# Mutating a minibinder against an HPr family phosphocarrier protein

The target, an HPr family phosphocarrier protein from Pumilibacter: MVFKETAVGRVFTHTDAQQIVGRCMRYDSEITFEMGTKKINGKSLMGVISMALKSDDVVTVIAKGDDQEDALAAAVKMLSAKHPE

The starting binder, 93 residues long: MSEQIQHLEALIRFVQDPIEAGKAALIDAILANLQRHFLNDLKNMVKEDLSPAMKRVLRKFIREFEKRPGRNAQDFLDKLKYLAAKLIKAEAQ

Predicted starting complex, target first:
């Protein structure tokens, strides 16, 4: 498996939560977001909403699977982006 | 209270807050996609380590929700609150 710690780039809106979940679902790998004691499935909309992501929150992304490096890079890029893509 | 119920309550606030602010249209605009992701989350939740009583509640709700999803933001919120109440009751058993 692979992992990387990143700072969240902005406050995530209703649309942002759907976009990150939708992107994570494109990968076969399991994707986990850890923040403090929370471990959230990156493919779970209710889970991602529950994180209430905002600027400078520190999140560890964990990816495990055949496409784990691509999955990790995509999730980190989306979490750290200062602007919606 | 289980993690699953806490996540459902987070979704309830996510939907309820815009409605209470007079901005239900924000939820209405994304309602179809929101409900599709919600249903996917419920189907995965049934596979988790939950009590048999909670799984029975989820399976029944999923069947009913697939037939009659929320028509608008308020209707969806009402269904979410109903599910949460049933799951809380089932967890206590």

The target's site combined hydrophobic residues (V21, M25, L45, M46, I49) with polar ones (T13, H14, Q18, S44, S50), mostly on helices and adjoining loops. The starting binder met it with H7, A10, L11 and F14 from helix 1, and I30, H37, F38 and D41 from helix 2.

All structures and effects on binding were computed rather than measured, from a model's assessment of each predicted interface. Each step mutated the reference, meaning the best design up to that point.

## Step 1: F38W

F38W was predicted to be strongly destabilizing for binding. The binder's F38, in helix 2, had packed against the target's M46, and with tryptophan no reliable complex emerged. The larger indole ring may not have fitted there. The starting design remained the reference.

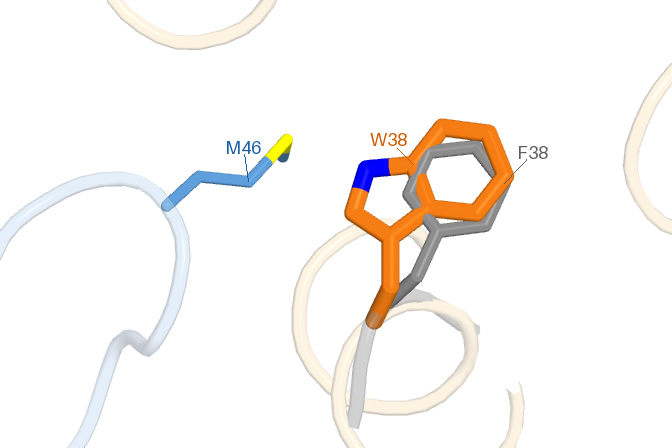
F38W near the target's M46, overlaid on the earlier pose, with the old side chain gray, the new one orange and target residues blue. Dashes in these pictures mark polar contacts in a single prediction; some don't hold up in repeat predictions, and the text doesn't count them.

## Step 2: E3R and L34F

The model judged binding with E3R and L34F far worse. The binder's E3, in helix 1, had only grazed the target's K39 and I40, and its L34, in helix 2, the target's Q18 and L45. The variant could not be docked with confidence. Charge repulsion near the lysine or crowding by the new ring could have been responsible, and neither mutation was kept.

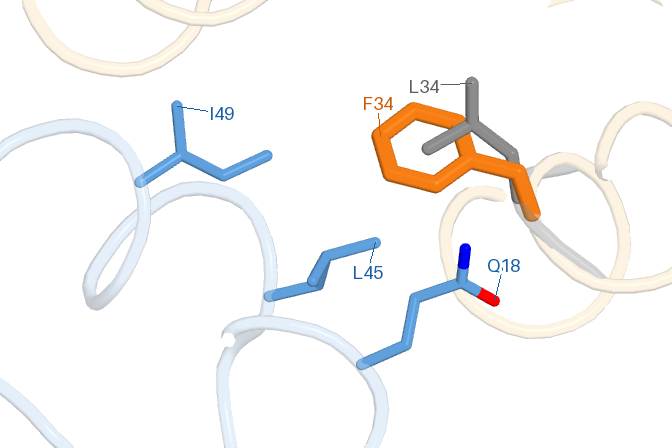
L34F overlaid on the earlier pose, with the target's Q18, L45 and I49.

## Step 3: H37L

The affinity of H37L was estimated to be much higher than that of the reference. Histidine at this helix 2 position had packed only on the target's L45, whereas leucine also reached Q18, V21 and M25. A nonpolar side chain probably suited this largely hydrophobic patch better than a polar ring. Elsewhere, the binder's F14, P18 and L34 gained packing contacts. This variant became the reference.

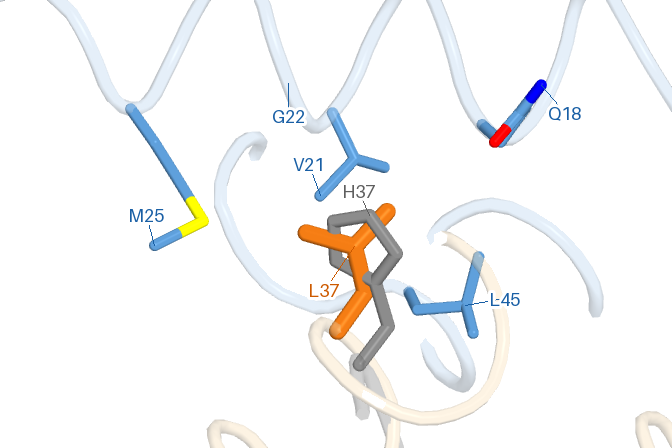
H37L with the target's Q18, V21, G22, M25 and L45.

## Step 4: L11A

Carrying L11A, the design was predicted to be a weaker binder. Both leucine and alanine at this helix 1 position touched the target's M46, but a lone methyl group presumably buried less of the methionine. L11 was retained.

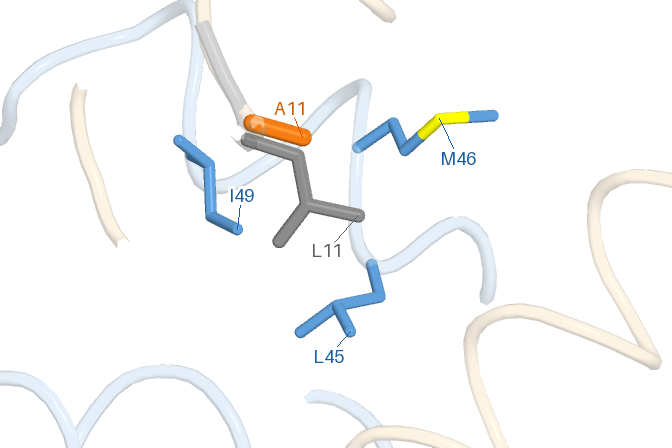
L11A with the target's L45, M46 and I49.

## Step 5: I30T and N40H

Together, I30T and N40H seemed in the model to favor complex formation. In helix 2, the binder's I30 had packed on the target's H14 and Q18, while threonine hydrogen-bonded to Q18. Histidine, like the asparagine before it, lay against the target's M25.

Backbone hydrogen bonds also appeared between the binder's L26 and the target's H14, and between the binder's L34 and the target's Q18. The binder's F14 lost its bond to the target's H14 and exchanged packing on A17 for T13. This step could not apportion the credit, and both mutations entered the reference.

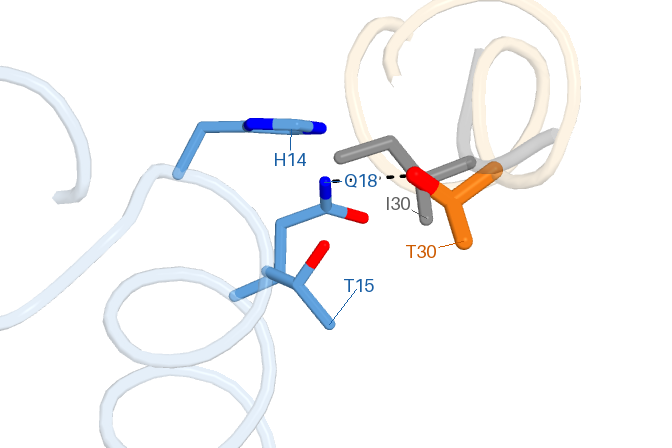
I30T with the target's H14, T15 and Q18.

## Step 6: H7Q and T30I

H7Q with T30I was computed to destabilize binding. The binder's H7, in helix 1, had packed on the target's M46, G47 and S50 and hydrogen-bonded to S50; glutamine kept only the M46 contact. Restoring isoleucine removed the bond to the target's Q18 and reversed the surrounding shifts of step 5. Either loss could have mattered, and the pair was discarded.

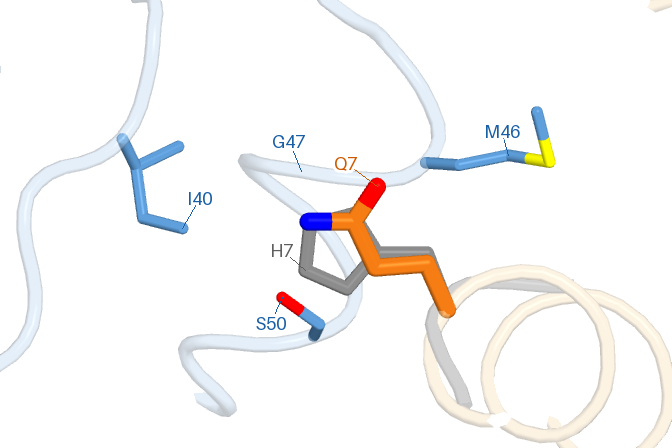
H7Q with the target's I40, M46, G47 and S50.

## Step 7: F38L and L42F

With F38L and L42F, both in helix 2, predicted binding was worse. L38 kept the contact with the target's M46 and added L45, while F42 packed on M46, which leucine had only brushed. However, the binder's L37 lost the target's V21, suggesting that the redistributed bulk had shifted the helix. The reference stood.

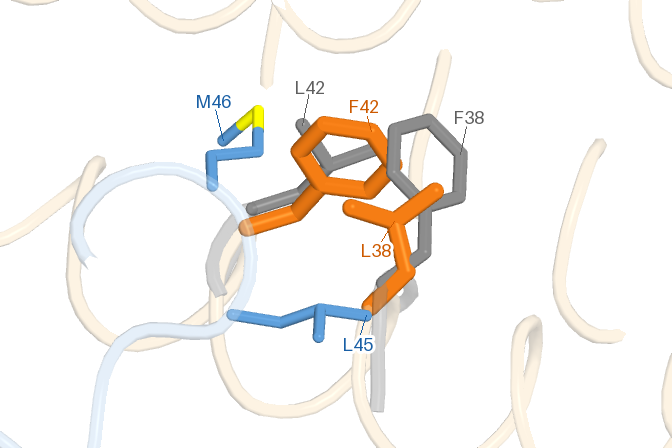
F38L and L42F with the target's L45 and M46.

## Step 8: L34K and L42K

The estimated affinity with L34K and L42K was much lower, and no dependable binding mode was found. The binder's L34 had packed on the target's Q18, and its L42 had sat at the fringe of the target's M46. Placing charges in partly buried surroundings was probably costly, though the two effects could not be separated. Both leucines stayed.

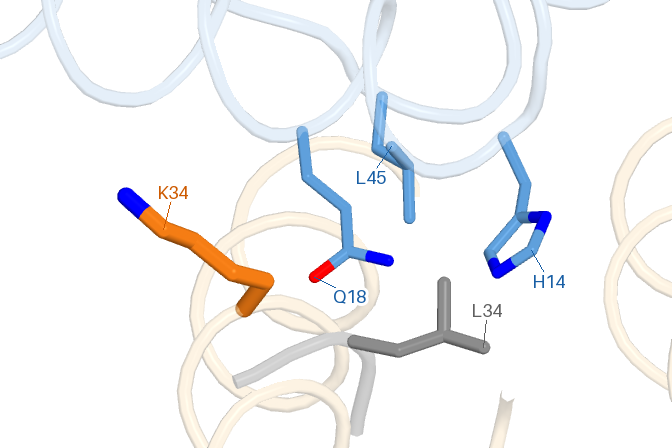
L34K overlaid on the earlier pose, with the target's H14, Q18 and L45.

## Step 9: I27Y and L37F

Carrying I27Y and L37F, the design was expected to bind far more weakly. In helix 2, Y27 still packed on the target's H14, and F37 kept Q18, M25 and L45 but exchanged V21 for G22. The binder's L26 lost its hydrogen bond to the target's H14, and its T30 and N33 lost theirs to Q18. One or both rings may have pushed the helix out of place, and neither was adopted.

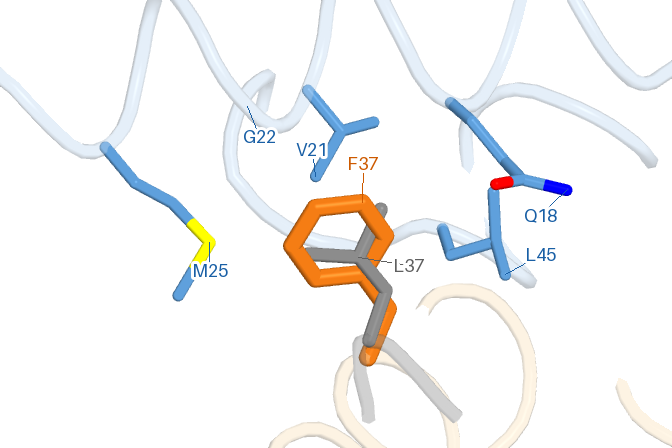
L37F with the target's Q18, V21, G22, M25 and L45.

## Step 10: H40Y

H40Y appeared to leave modelled complex formation essentially unaffected. Tyrosine rested on the target's M25 as histidine had, so the larger ring apparently offered nothing extra. The reference kept H40.

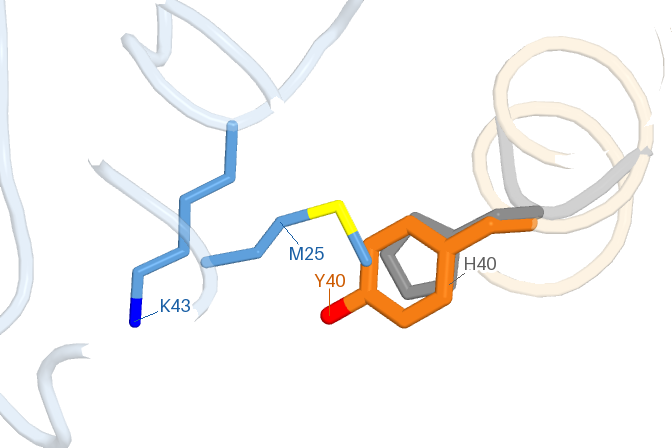
H40Y with the target's M25 and K43.

## Step 11: F14Y

F14Y was predicted to be roughly neutral for binding. Tyrosine preserved this helix 1 position's packing on the target's T13, H14 and I49, and added hydrogen bonds to the backbone of T13 and H14. These may merely have repaid the cost of taking its hydroxyl out of water. The reference was unchanged.

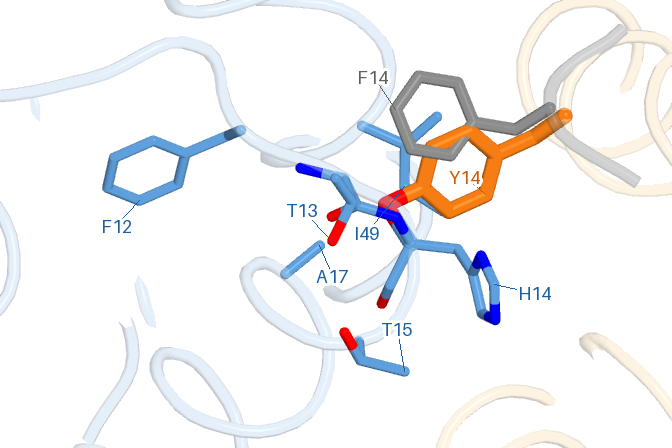
F14Y with the target's F12, T13, H14, T15, A17 and I49.

## Step 12: L34Q

Binding by L34Q was judged far worse in the model, and the binder adopted a different pose. Leucine had packed on the target's Q18 and made a backbone hydrogen bond with it. Glutamine instead lay against the target's M25 and bonded to the backbone of K43. Leucine's size and nonpolar character probably helped seat helix 2, consistent with steps 2 and 8, and it was retained.

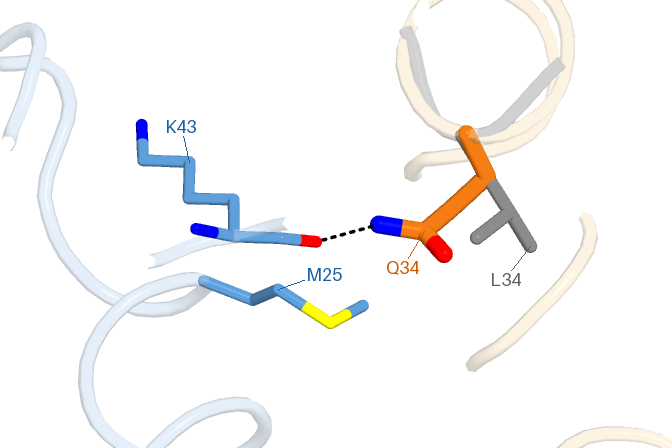
L34Q with the target's M25 and K43, the old binder overlaid on the new pose.

## Step 13: H40N

The affinity of H40N was estimated to be close to that of the reference. Asparagine only skimmed the target's M25 and K43, so histidine's packing on M25 seemed dispensable. Because this reversion undid half of step 5 at no evident cost, I30T had probably supplied that gain. H40 remained in place.

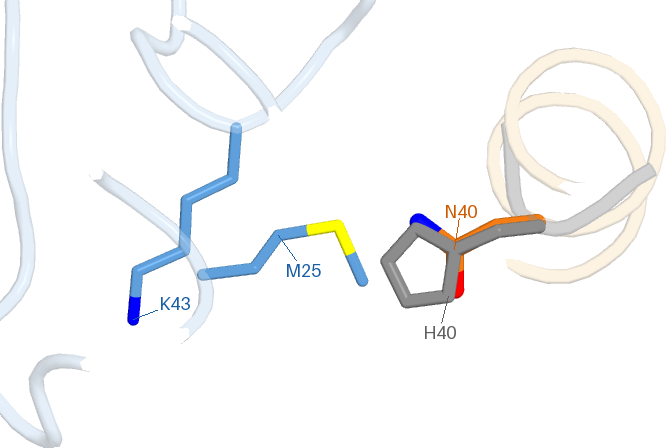
H40N with the target's M25 and K43.

## Step 14: A10G and F38L

With A10G and F38L, the design was predicted to be a far weaker binder. The binder's A10, in helix 1, had packed on the target's S50, whereas glycine made only a glancing contact with I49. L38 still met the target's M46, but the binder's H7 lost the target's G47. Glycine may have loosened the helix, although F38L, also present in step 7, could have contributed. Neither was kept.

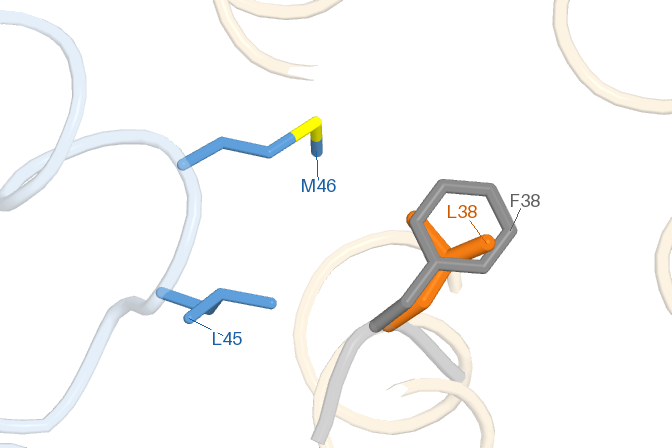
F38L with the target's L45 and M46.

## Step 15: I27T

I27T seemed to strongly disfavor the modelled complex. Isoleucine had packed on the target's H14, but threonine made no lasting contact. The binder's L26 and T30 also lost their hydrogen bonds to the target's H14 and Q18, as in step 9. Isoleucine's particular fit probably supported these neighboring bonds, and it stayed.

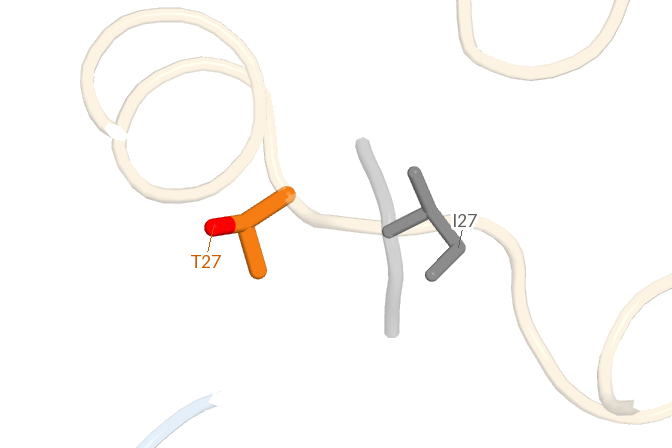
I27T, with the old binder overlaid on the new pose and no target residue near enough to be drawn.

## Step 16: L37V

L37V was computed to be strongly destabilizing for binding. Valine held the target's V21 and L45 but no longer reached Q18 or M25, and the binder's H7 lost its bond to the target's S50. Given the histidine and phenylalanine variants, this patch appeared to need leucine's length and shape as well as its hydrophobicity. L37 was retained.

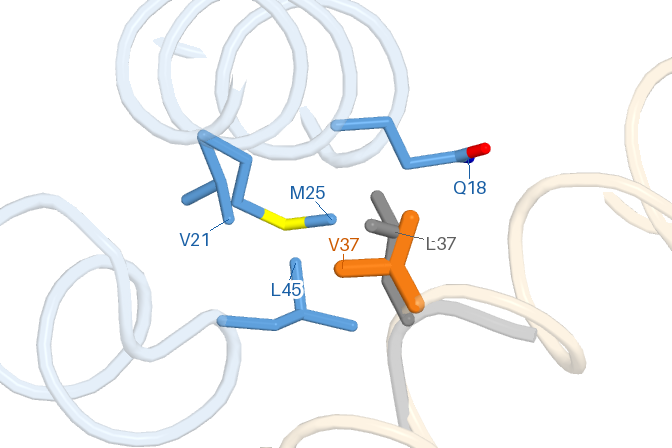
L37V with the target's Q18, V21, M25 and L45.

## Step 17: L8W

The model rated binding by L8W far worse. Both side chains packed on the target's M46 from helix 1, so the contacts did not explain the drop. Crowding, as suggested for F38W, was one possibility. The reference kept L8.

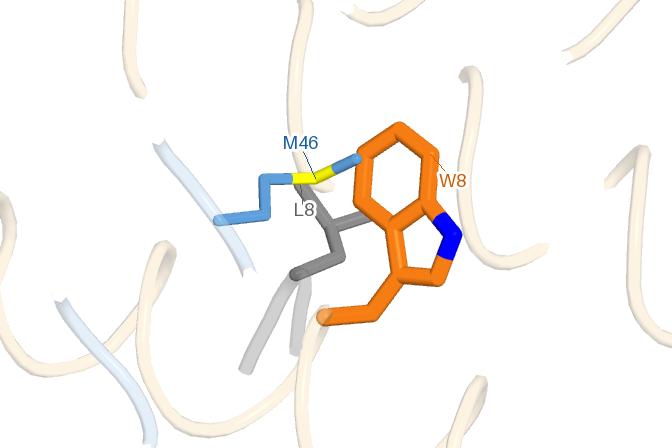
L8W with the target's M46.

## Step 18: F14M

The affinity of F14M was estimated to be higher than that of the reference. Methionine packed on the target's T13, H14 and I49, as phenylalanine had, and the binder's A10 gained a contact with I49. A flexible side chain may have let helix 1 settle more closely than either aromatic ring allowed. This variant became the reference.

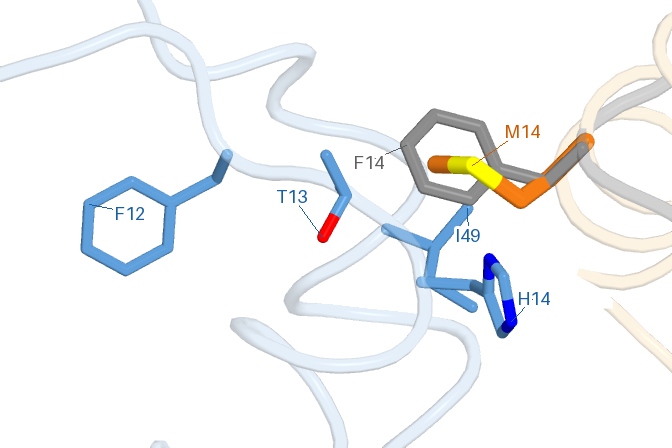
F14M with the target's F12, T13, H14 and I49.

## The final design

The best design carried F14M, I30T, H37L and N40H. Its interface was modelled with confidence, and its predicted binding was far better than that of the starting design.

Final sequence: MSEQIQHLEALIRMVQDPIEAGKAALIDATLANLQRLFLHDLKNMVKEDLSPAMKRVLRKFIREFEKRPGRNAQDFLDKLKYLAAKLIKAEAQ

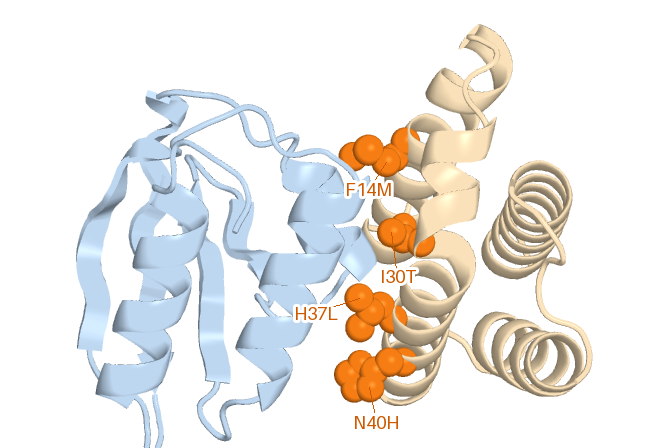
The whole final complex, with the target pale blue, the binder pale orange and side chains that differ from the start as orange spheres.

## What the target wanted from a binder

The predictions favored closely fitted nonpolar side chains: leucine at binder position 37 against the target's V21, M25 and L45, methionine at 14 against T13, H14 and I49, isoleucine at 27 against H14, and leucine at 34 beside Q18. Around the target's M46, they favored keeping the binder's L8, L11 and F38.

Among polar residues, they favored threonine at binder position 30, which joined N33 in hydrogen bonding to the target's Q18. The binder's H7 and A10, near the target's S50, seemed worth keeping, though each was changed only in a pair. The binder's D41 bonded to the target's S44 and the backbone of L45 and M46, but was never varied. Position 40 tolerated asparagine, histidine and tyrosine alike.

The predictions argued against tryptophan at binder positions 8 and 38, smaller side chains at 11, 27 and 37, and a polar replacement at 34. Added contacts alone did not ensure better modelled binding; the favored side chains matched their patch of the target in both shape and polarity.